Researcher: The target is a methyltransferase from Lentisphaera, with this sequence: MAKNKQQLIDEMSQAQLQGKISAFRLSVLKQLLEIPRGRVSTYANLAKSINCRSSQAIGQALKANPWAPDVPCHRIIKSDFSIGGFFGQGSGEQITKKLNLLKNEGVFFDIQGKINEEKLIFNFDKDKS

The starting minibinder is: MTEEQIQEMAEKLKEIYQEKLNEGESEDDIAVALLEFSYDFQVAQGSSPQDAGEQAPAFIKVLFNDEEFLDFLKHLYDDEDAEEIFNAVKNQ

Here is the predicted structure of the unmutated complex.
Amino acid sequence: MAKNKQQLIDEMSQAQLQGKISAFRLSVLKQLLEIPRGRVSTYANLAKSINCRSSQAIGQALKANPWAPDVPCHRIIKSDFSIGGFFGQGSGEQITKKLNLLKNEGVFFDIQGKINEEKLIFNFDKDKS
Amino acid sequence: MTEEQIQEMAEKLKEIYQEKLNEGESEDDIAVALLEFSYDFQVAQGSSPQDAGEQAPAFIKVLFNDEEFLDFLKHLYDDEDAEEIFNAVKNQ
């Protein structure tokens, strides 16, 4: 059963209060809920949205997402528009899963392994909808 | 944050740094862990997520001299952002 945005926020907030995830990870995962199906954003954009600026810290926060895919960590890609990692892996089975999730949302990578449609890139400051 | 809260954070950051060094964690993983702790400590003291994110690297300076701090920041940020943050922290 699909959970709505508020149910997901409530679950993640409770997990943070119980010490199961850090306040930092909570902030990162909540921002993912702003990215619509069929859109992607970048580690840098996500970091900027919480005044963090560390793509590396964002990457670490996304490695273990118990609410995937409802909290859509698969919608985060690298600033050069290549796929990036998924659940701590940069290749193999997890990357195939990320590609399939994005493919099912209409997001395709070209033969260079890049998103080439700028309209698919969600910006947290301008594209909140 | 009060000076007492800042001192408490500094002491905990030093403990985390030493513990992770002793456990043999990579510098990249240590840098992220310190940034996460700085963020979490600030939120626990009532800071907004936005303020905590912005100020998180500044508190880590206590662990390092200037050269070491800039090298540390390069584990978290690209070089241009690391230099910007380094200069901002020095001017505080």

Modeller: Every structure and binding outcome discussed here is a computed prediction, not a measurement.

Researcher: The binder's loop residue Y77 rests against the target's R53 and S54. Should Y to E at position 77 be considered a gain-of-binding variant?

Modeller: No, it is predicted to lose binding heavily, and the starting design remains the reference, our best so far. No reliable bound arrangement emerges. The ring probably gives the target's R53 a broad surface that glutamate cannot supply, despite its complementary charge.

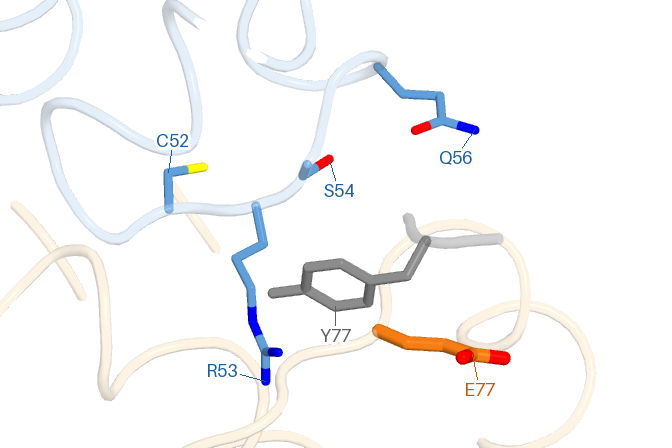
Y to E at position 77, overlaid on the earlier pose, with the old side chain gray, the new one orange and target residues C52, R53, S54 and Q56 blue. Throughout, dashed lines are the polar contacts of just the one model drawn; some don't hold up in repeat predictions, and the text doesn't count them.

Researcher: The binder's D40 touches target S22 and A23 and hydrogen-bonds to the backbone of A23 and F24. I'd welcome your opinion on whether D to Q at position 40 pushes predicted affinity up or down.

Modeller: Far down, so the reference stands. The binder can no longer be placed with confidence. Target A23 and F24 begin a helix, where exposed backbone NH groups likely suit a short, negative side chain better than a longer, neutral one.

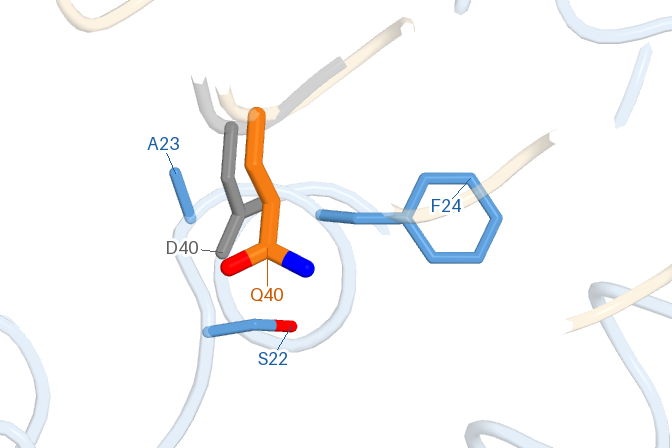
D to Q at position 40, beside target S22, A23 and F24.

Researcher: In the binder's third helix, Q50 grazes target S49, I50 and N51, while G53 grazes target I50, N51 and C52. Is Q to M at position 50, with G to S at position 53, likely to harm binding?

Modeller: No, the pair is predicted to help, and this variant becomes the reference. Methionine lies against target I50 and N51, and its backbone hydrogen-bonds to N51. Serine also touches N51 and bonds to the backbone of I50, though binder Y39 loses its hydrogen bond to target S27. A closer fit to this target loop may explain the gain, but neither replacement can be credited alone.

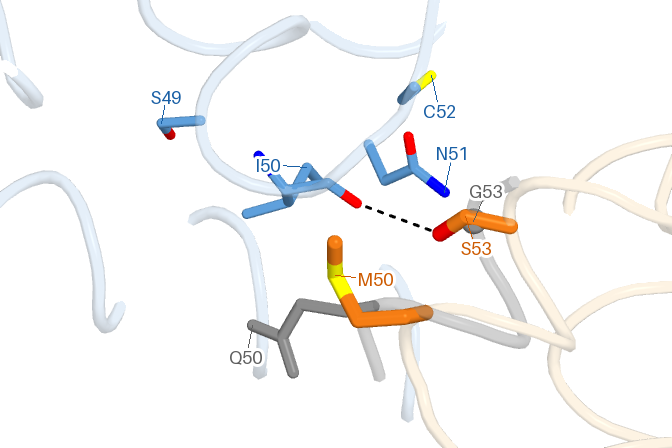
Q to M at position 50 and G to S at position 53, with target S49 through C52.

Researcher: Binder D40 holds the backbone of target A23 and F24, and binder L76, in the fourth helix, hydrogen-bonds through its backbone to target S54. Does D to E at position 40, with L to S at position 76, count as a gain-of-binding variant?

Modeller: No, a large loss is predicted, and neither replacement is kept. The complex has no dependable arrangement. Glutamate may be too long, or serine too small, but this pairing cannot separate their effects.

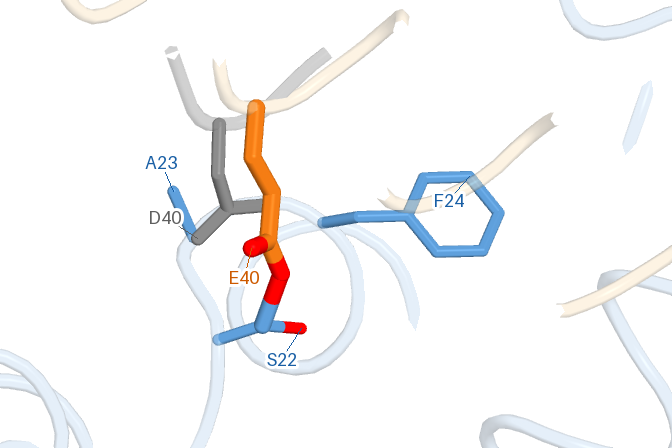
D to E at position 40, near target S22, A23 and F24.

Researcher: Binder S53 bonds to the backbone of target I50 and touches N51. Would you expect S to D at position 53 to push affinity up or down?

Modeller: Sharply down in the prediction, so serine stays. No trustworthy placement results. If the serine hydroxyl donates a hydrogen bond to a backbone carbonyl, aspartate would put a negative charge beside that oxygen with no hydrogen to offer.

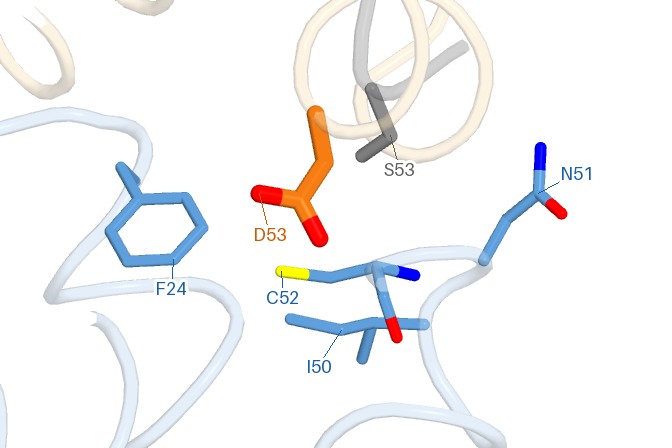
S to D at position 53, overlaid on the earlier pose, with target F24, I50, N51 and C52.

Researcher: Is D to N at position 40 likely to be harmful, given the aspartate's bonds to the backbone of target A23 and F24?

Modeller: Yes, predicted binding is weaker, and the reference is unchanged. Asparagine keeps the bond to F24 but loses the one to A23 and the close fit against S22 and A23. Binder M50 also loses its backbone bond to target N51. Since asparagine is nearly the same size, the carboxylate itself seems to matter.

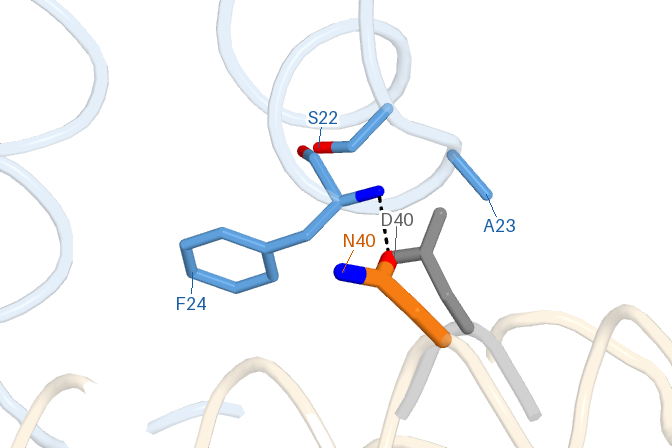
D to N at position 40, facing target S22, A23 and F24.

Researcher: Binder L76 bonds to target S54 through its backbone. Should L to S at position 76, by itself, be considered a gain-of-binding variant?

Modeller: No, modelled binding falls steeply, and leucine stays. The binder finds no convincing position. Perhaps the leucine side chain supports the local fold that presents this backbone to the target. This replacement alone could account for the earlier paired loss, leaving glutamate's effect at position 40 unresolved.

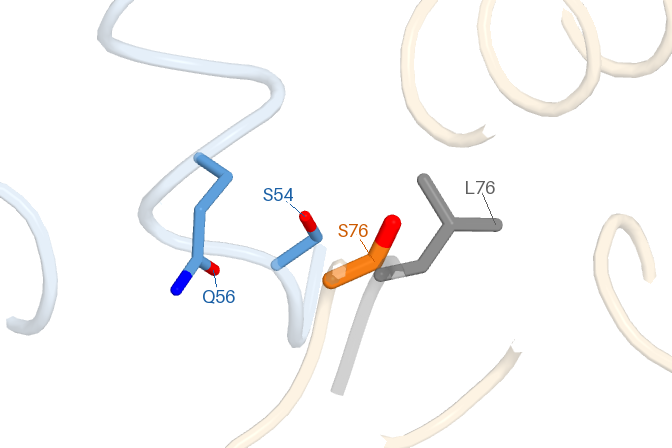
L to S at position 76, with target S54 and Q56.

Researcher: D81, in the binder's fifth helix, lies against target R53 and forms a salt bridge with it. In your view, does D to M at position 81 move predicted affinity up or down?

Modeller: Neither direction, it seems, so the reference keeps aspartate. Methionine still touches R53, without the salt bridge. Binder E84 loses its own bridge to that arginine, while binder E54 gains a backbone hydrogen bond to it. These charge pairs may be dispensable when other contacts compensate.

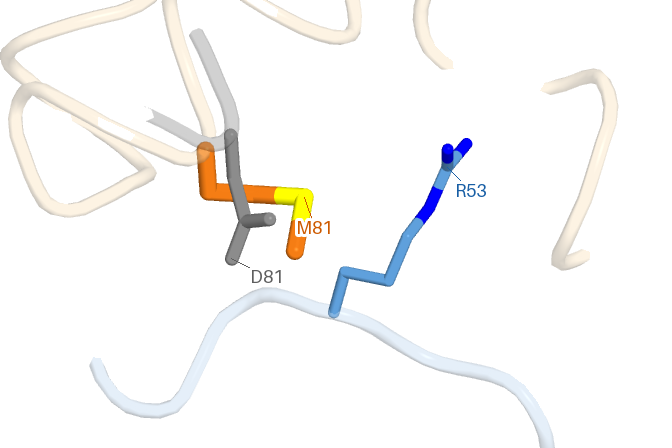
D to M at position 81, beside target R53.

Researcher: Binder E36 hydrogen-bonds to target S22 and touches F24, while binder L76 has its backbone bond to target S54. Is E to F at position 36, with L to W at position 76, likely to hurt binding?

Modeller: Yes, severe harm is predicted, and both are dropped. The bound arrangement becomes uncertain. Either large ring could crowd its surroundings, and phenylalanine cannot make glutamate's hydrogen bond, but the blame cannot be apportioned.

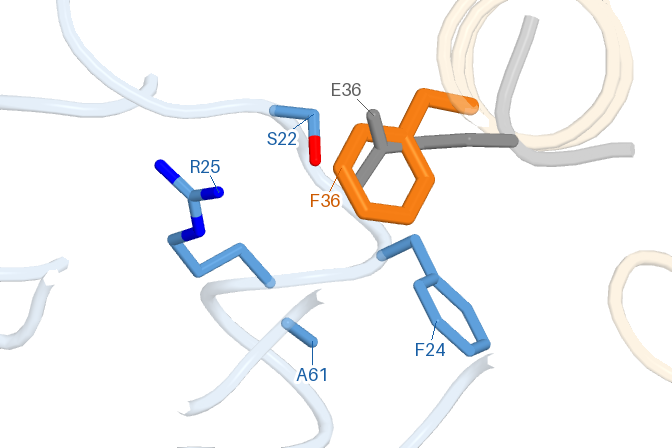
E to F at position 36, with target S22, F24, R25 and A61.

Researcher: Binder E36 and D40 both meet the target's stretch from S22 to F24. Would E to D at position 36, with D to F at position 40, qualify as a gain-of-binding variant?

Modeller: No, it is expected to bind far less well, so the reference holds. There is no credible complex to inspect. Phenylalanine cannot reproduce the hydrogen bonds of D40, a plausible cause, though shortening the acid at position 36 may contribute.

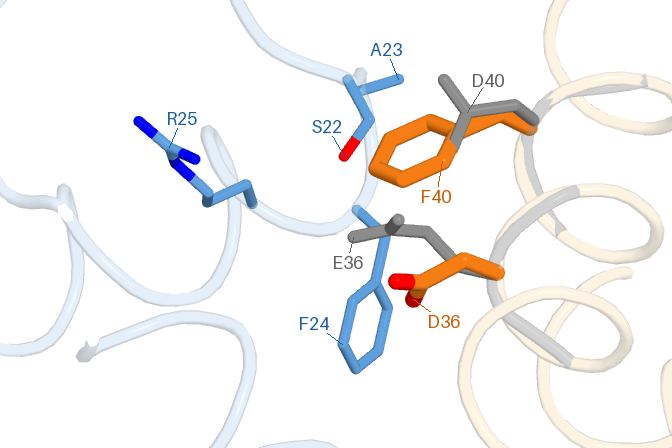
E to D at position 36 and D to F at position 40, overlaid on the earlier pose, with target S22 through R25.

Researcher: V32, in the binder's second helix, sits against target Q56, A57 and Q60. I'd welcome your opinion on whether V to Y at position 32 raises or lowers affinity.

Modeller: It raises predicted affinity greatly, and this variant becomes the reference. Tyrosine keeps target A57 and Q60, gives up Q56, and reaches F24 and A61, while binder E36 loses its contact with F24. The ring probably fills a largely nonpolar space between two target helices that valine is too short to span.

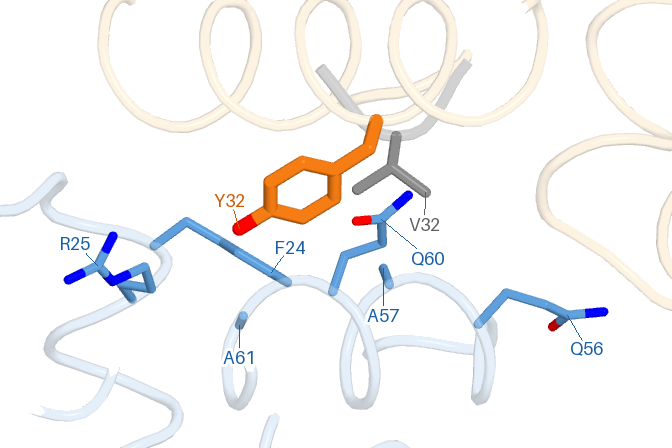
V to Y at position 32, among target F24, Q56, A57, Q60 and A61.

Researcher: Is L to V at position 76 likely to be harmful, where the leucine's backbone bonds to target S54?

Modeller: Yes, very harmful by prediction, so leucine is retained. Valine preserves that hydrogen bond, so the contacts do not explain the loss. Taken with the serine result, it suggests that leucine's particular length and shape matter.

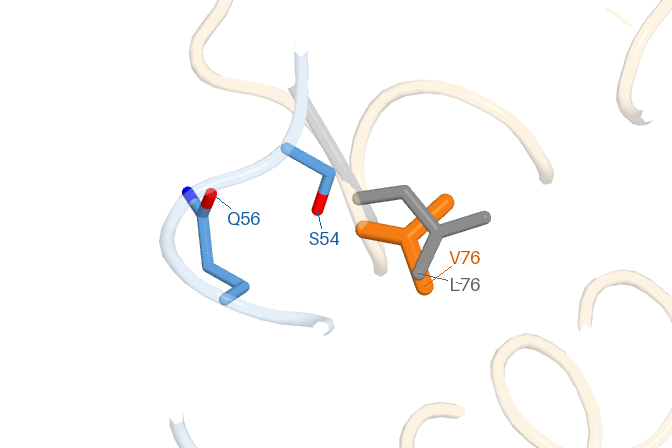
L to V at position 76, near target S54 and Q56.

Researcher: Binder D40 still nestles against target S22 and A23, bonding to the backbone of A23 and F24. Should D to Y at position 40 be regarded as a gain-of-binding variant?

Modeller: No, computed binding is far weaker, and the replacement is set aside. Its contacts cannot be assigned reliably. A bulky, neutral ring is probably a poor substitute for a compact carboxylate at the tip of the target helix.

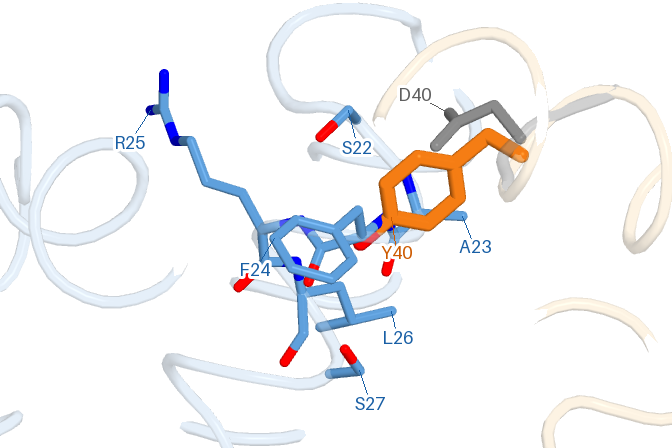
D to Y at position 40, overlaid on the earlier pose, with target S22 through S27.

Researcher: Starting from those same aspartate contacts, which way does D to L at position 40 push predicted affinity?

Modeller: Down by a wide margin, leaving the reference as it is. Again the binder's placement is unresolved. Leucine branches much as aspartate does, but its side chain accepts no hydrogen bonds, so it would likely leave the target's backbone NH groups without a partner.

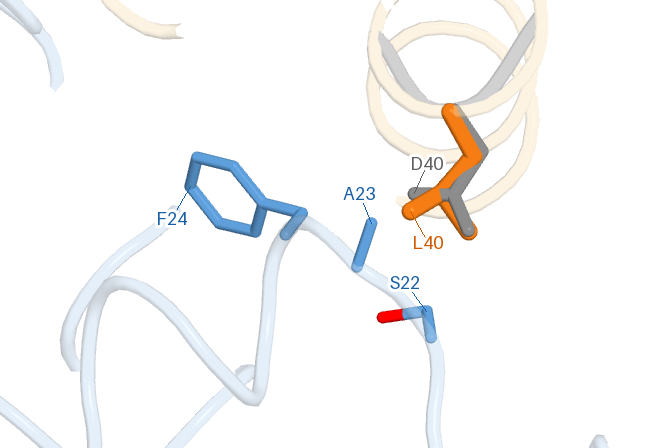
D to L at position 40, with target S22, A23 and F24.

Researcher: L35, in the binder's second helix, only brushes target A57. Is L to F at position 35 likely to harm binding?

Modeller: No, it is predicted to be beneficial and joins the reference. Phenylalanine settles against target F24 and A57, and binder E36 gains a salt bridge to target R25. Meanwhile binder M50 loses its contact with target I50 and its backbone bond to N51, and binder S53 loses its bond to target I50. The fuller nonpolar contact and new charge pair apparently outweigh those losses.

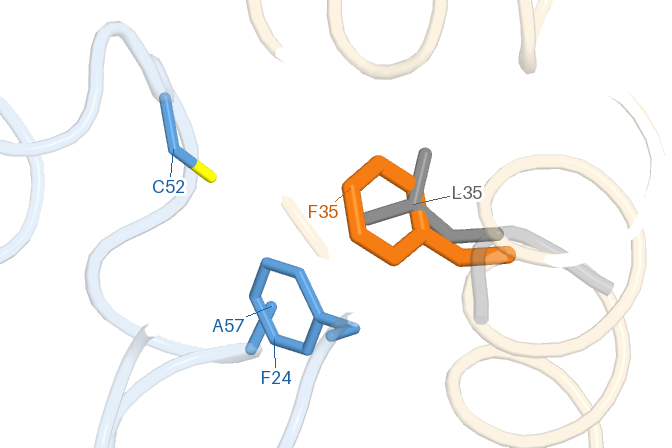
L to F at position 35, beside target F24, C52 and A57.

Researcher: Binder D29 has a hydrogen bond to target Q60 and a salt bridge to K63. Should D to E at position 29 be considered a gain-of-binding variant?

Modeller: No, predicted binding is about the same, and aspartate stays. Glutamate only skims those two residues, and binder E36 loses its bridge to target R25. The contacts do not explain why this costs so little, although such polar pairs often contribute modestly when water competes for them.

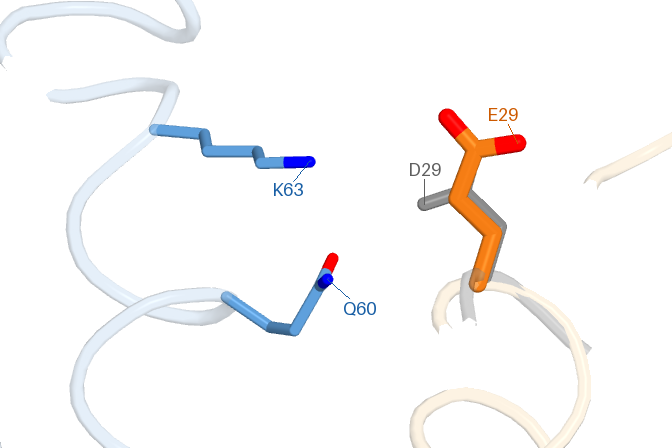
D to E at position 29, with target Q60 and K63.

Researcher: Binder Y32 contacts target F24, A57, Q60 and A61. With binder F35 present, do you think Y to V at position 32 sends affinity up or down?

Modeller: Down, according to the prediction, so tyrosine remains. Valine returns to target Q56, A57 and Q60, and binder D29 loses its bridge to target K63. Binder F35 picks up target C52, and binder E36 settles against target F24 and R25, but these contacts seem not to make up for tyrosine's reach.

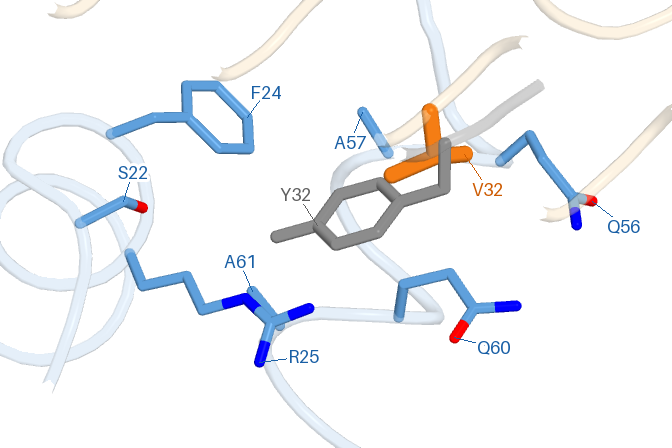
Y to V at position 32, among target F24, Q56, A57, Q60 and A61.

Researcher: Binder E36 touches and hydrogen-bonds to target S22, and forms a salt bridge with R25. Is E to R at position 36 likely to be harmful?

Modeller: Yes, it is expected to weaken binding, and glutamate is kept. Arginine still touches S22 but makes neither the hydrogen bond nor the salt bridge. Its positive charge is probably unwelcome near target R25.

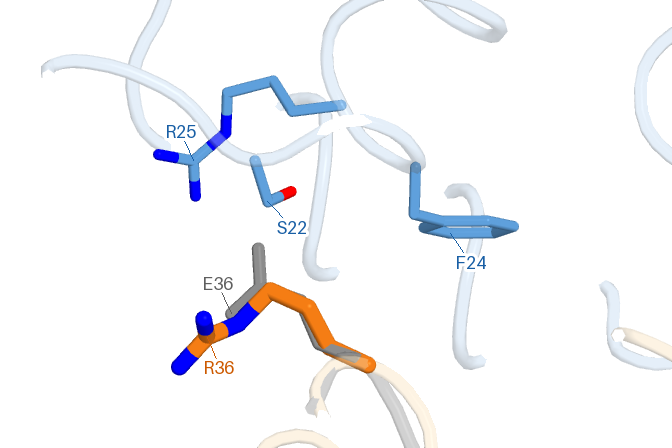
E to R at position 36, near target S22, F24 and R25.

Researcher: Which design is best overall?

Modeller: The one carrying V to Y at position 32, L to F at position 35, Q to M at position 50 and G to S at position 53. It is predicted to bind far better than the start, with a confidently modelled interface. Its sequence is: MTEEQIQEMAEKLKEIYQEKLNEGESEDDIAYALFEFSYDFQVAQGSSPMDASEQAPAFIKVLFNDEEFLDFLKHLYDDEDAEEIFNAVKNQ

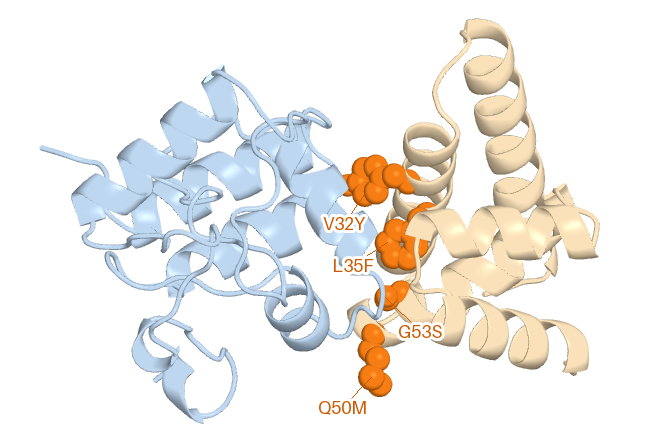
The whole final complex, with the target pale blue, the binder pale orange and side chains that differ from the start as orange spheres.

Researcher: What does this target want from a binder?

Modeller: The predictions favor a second helix with aromatic rings at binder positions 32 and 35, covering target F24 and A57, and aspartate at position 40 to meet the backbone of target A23 and F24. Glutamate at binder position 36 suits target S22 and R25. Further along the binder, they favor L76 and Y77 beside the target's R53 and S54. Binder M50 and S53 help as a pair when introduced, although their hydrogen bonds do not persist in the final design. Binder positions 29 and 81 look more tolerant, each on the evidence of one replacement.

The changes to avoid in the binder are neutral or bulky side chains at position 40, serine or valine at 76, aspartate at 53, glutamate at 77, arginine at 36 and a return to valine at 32.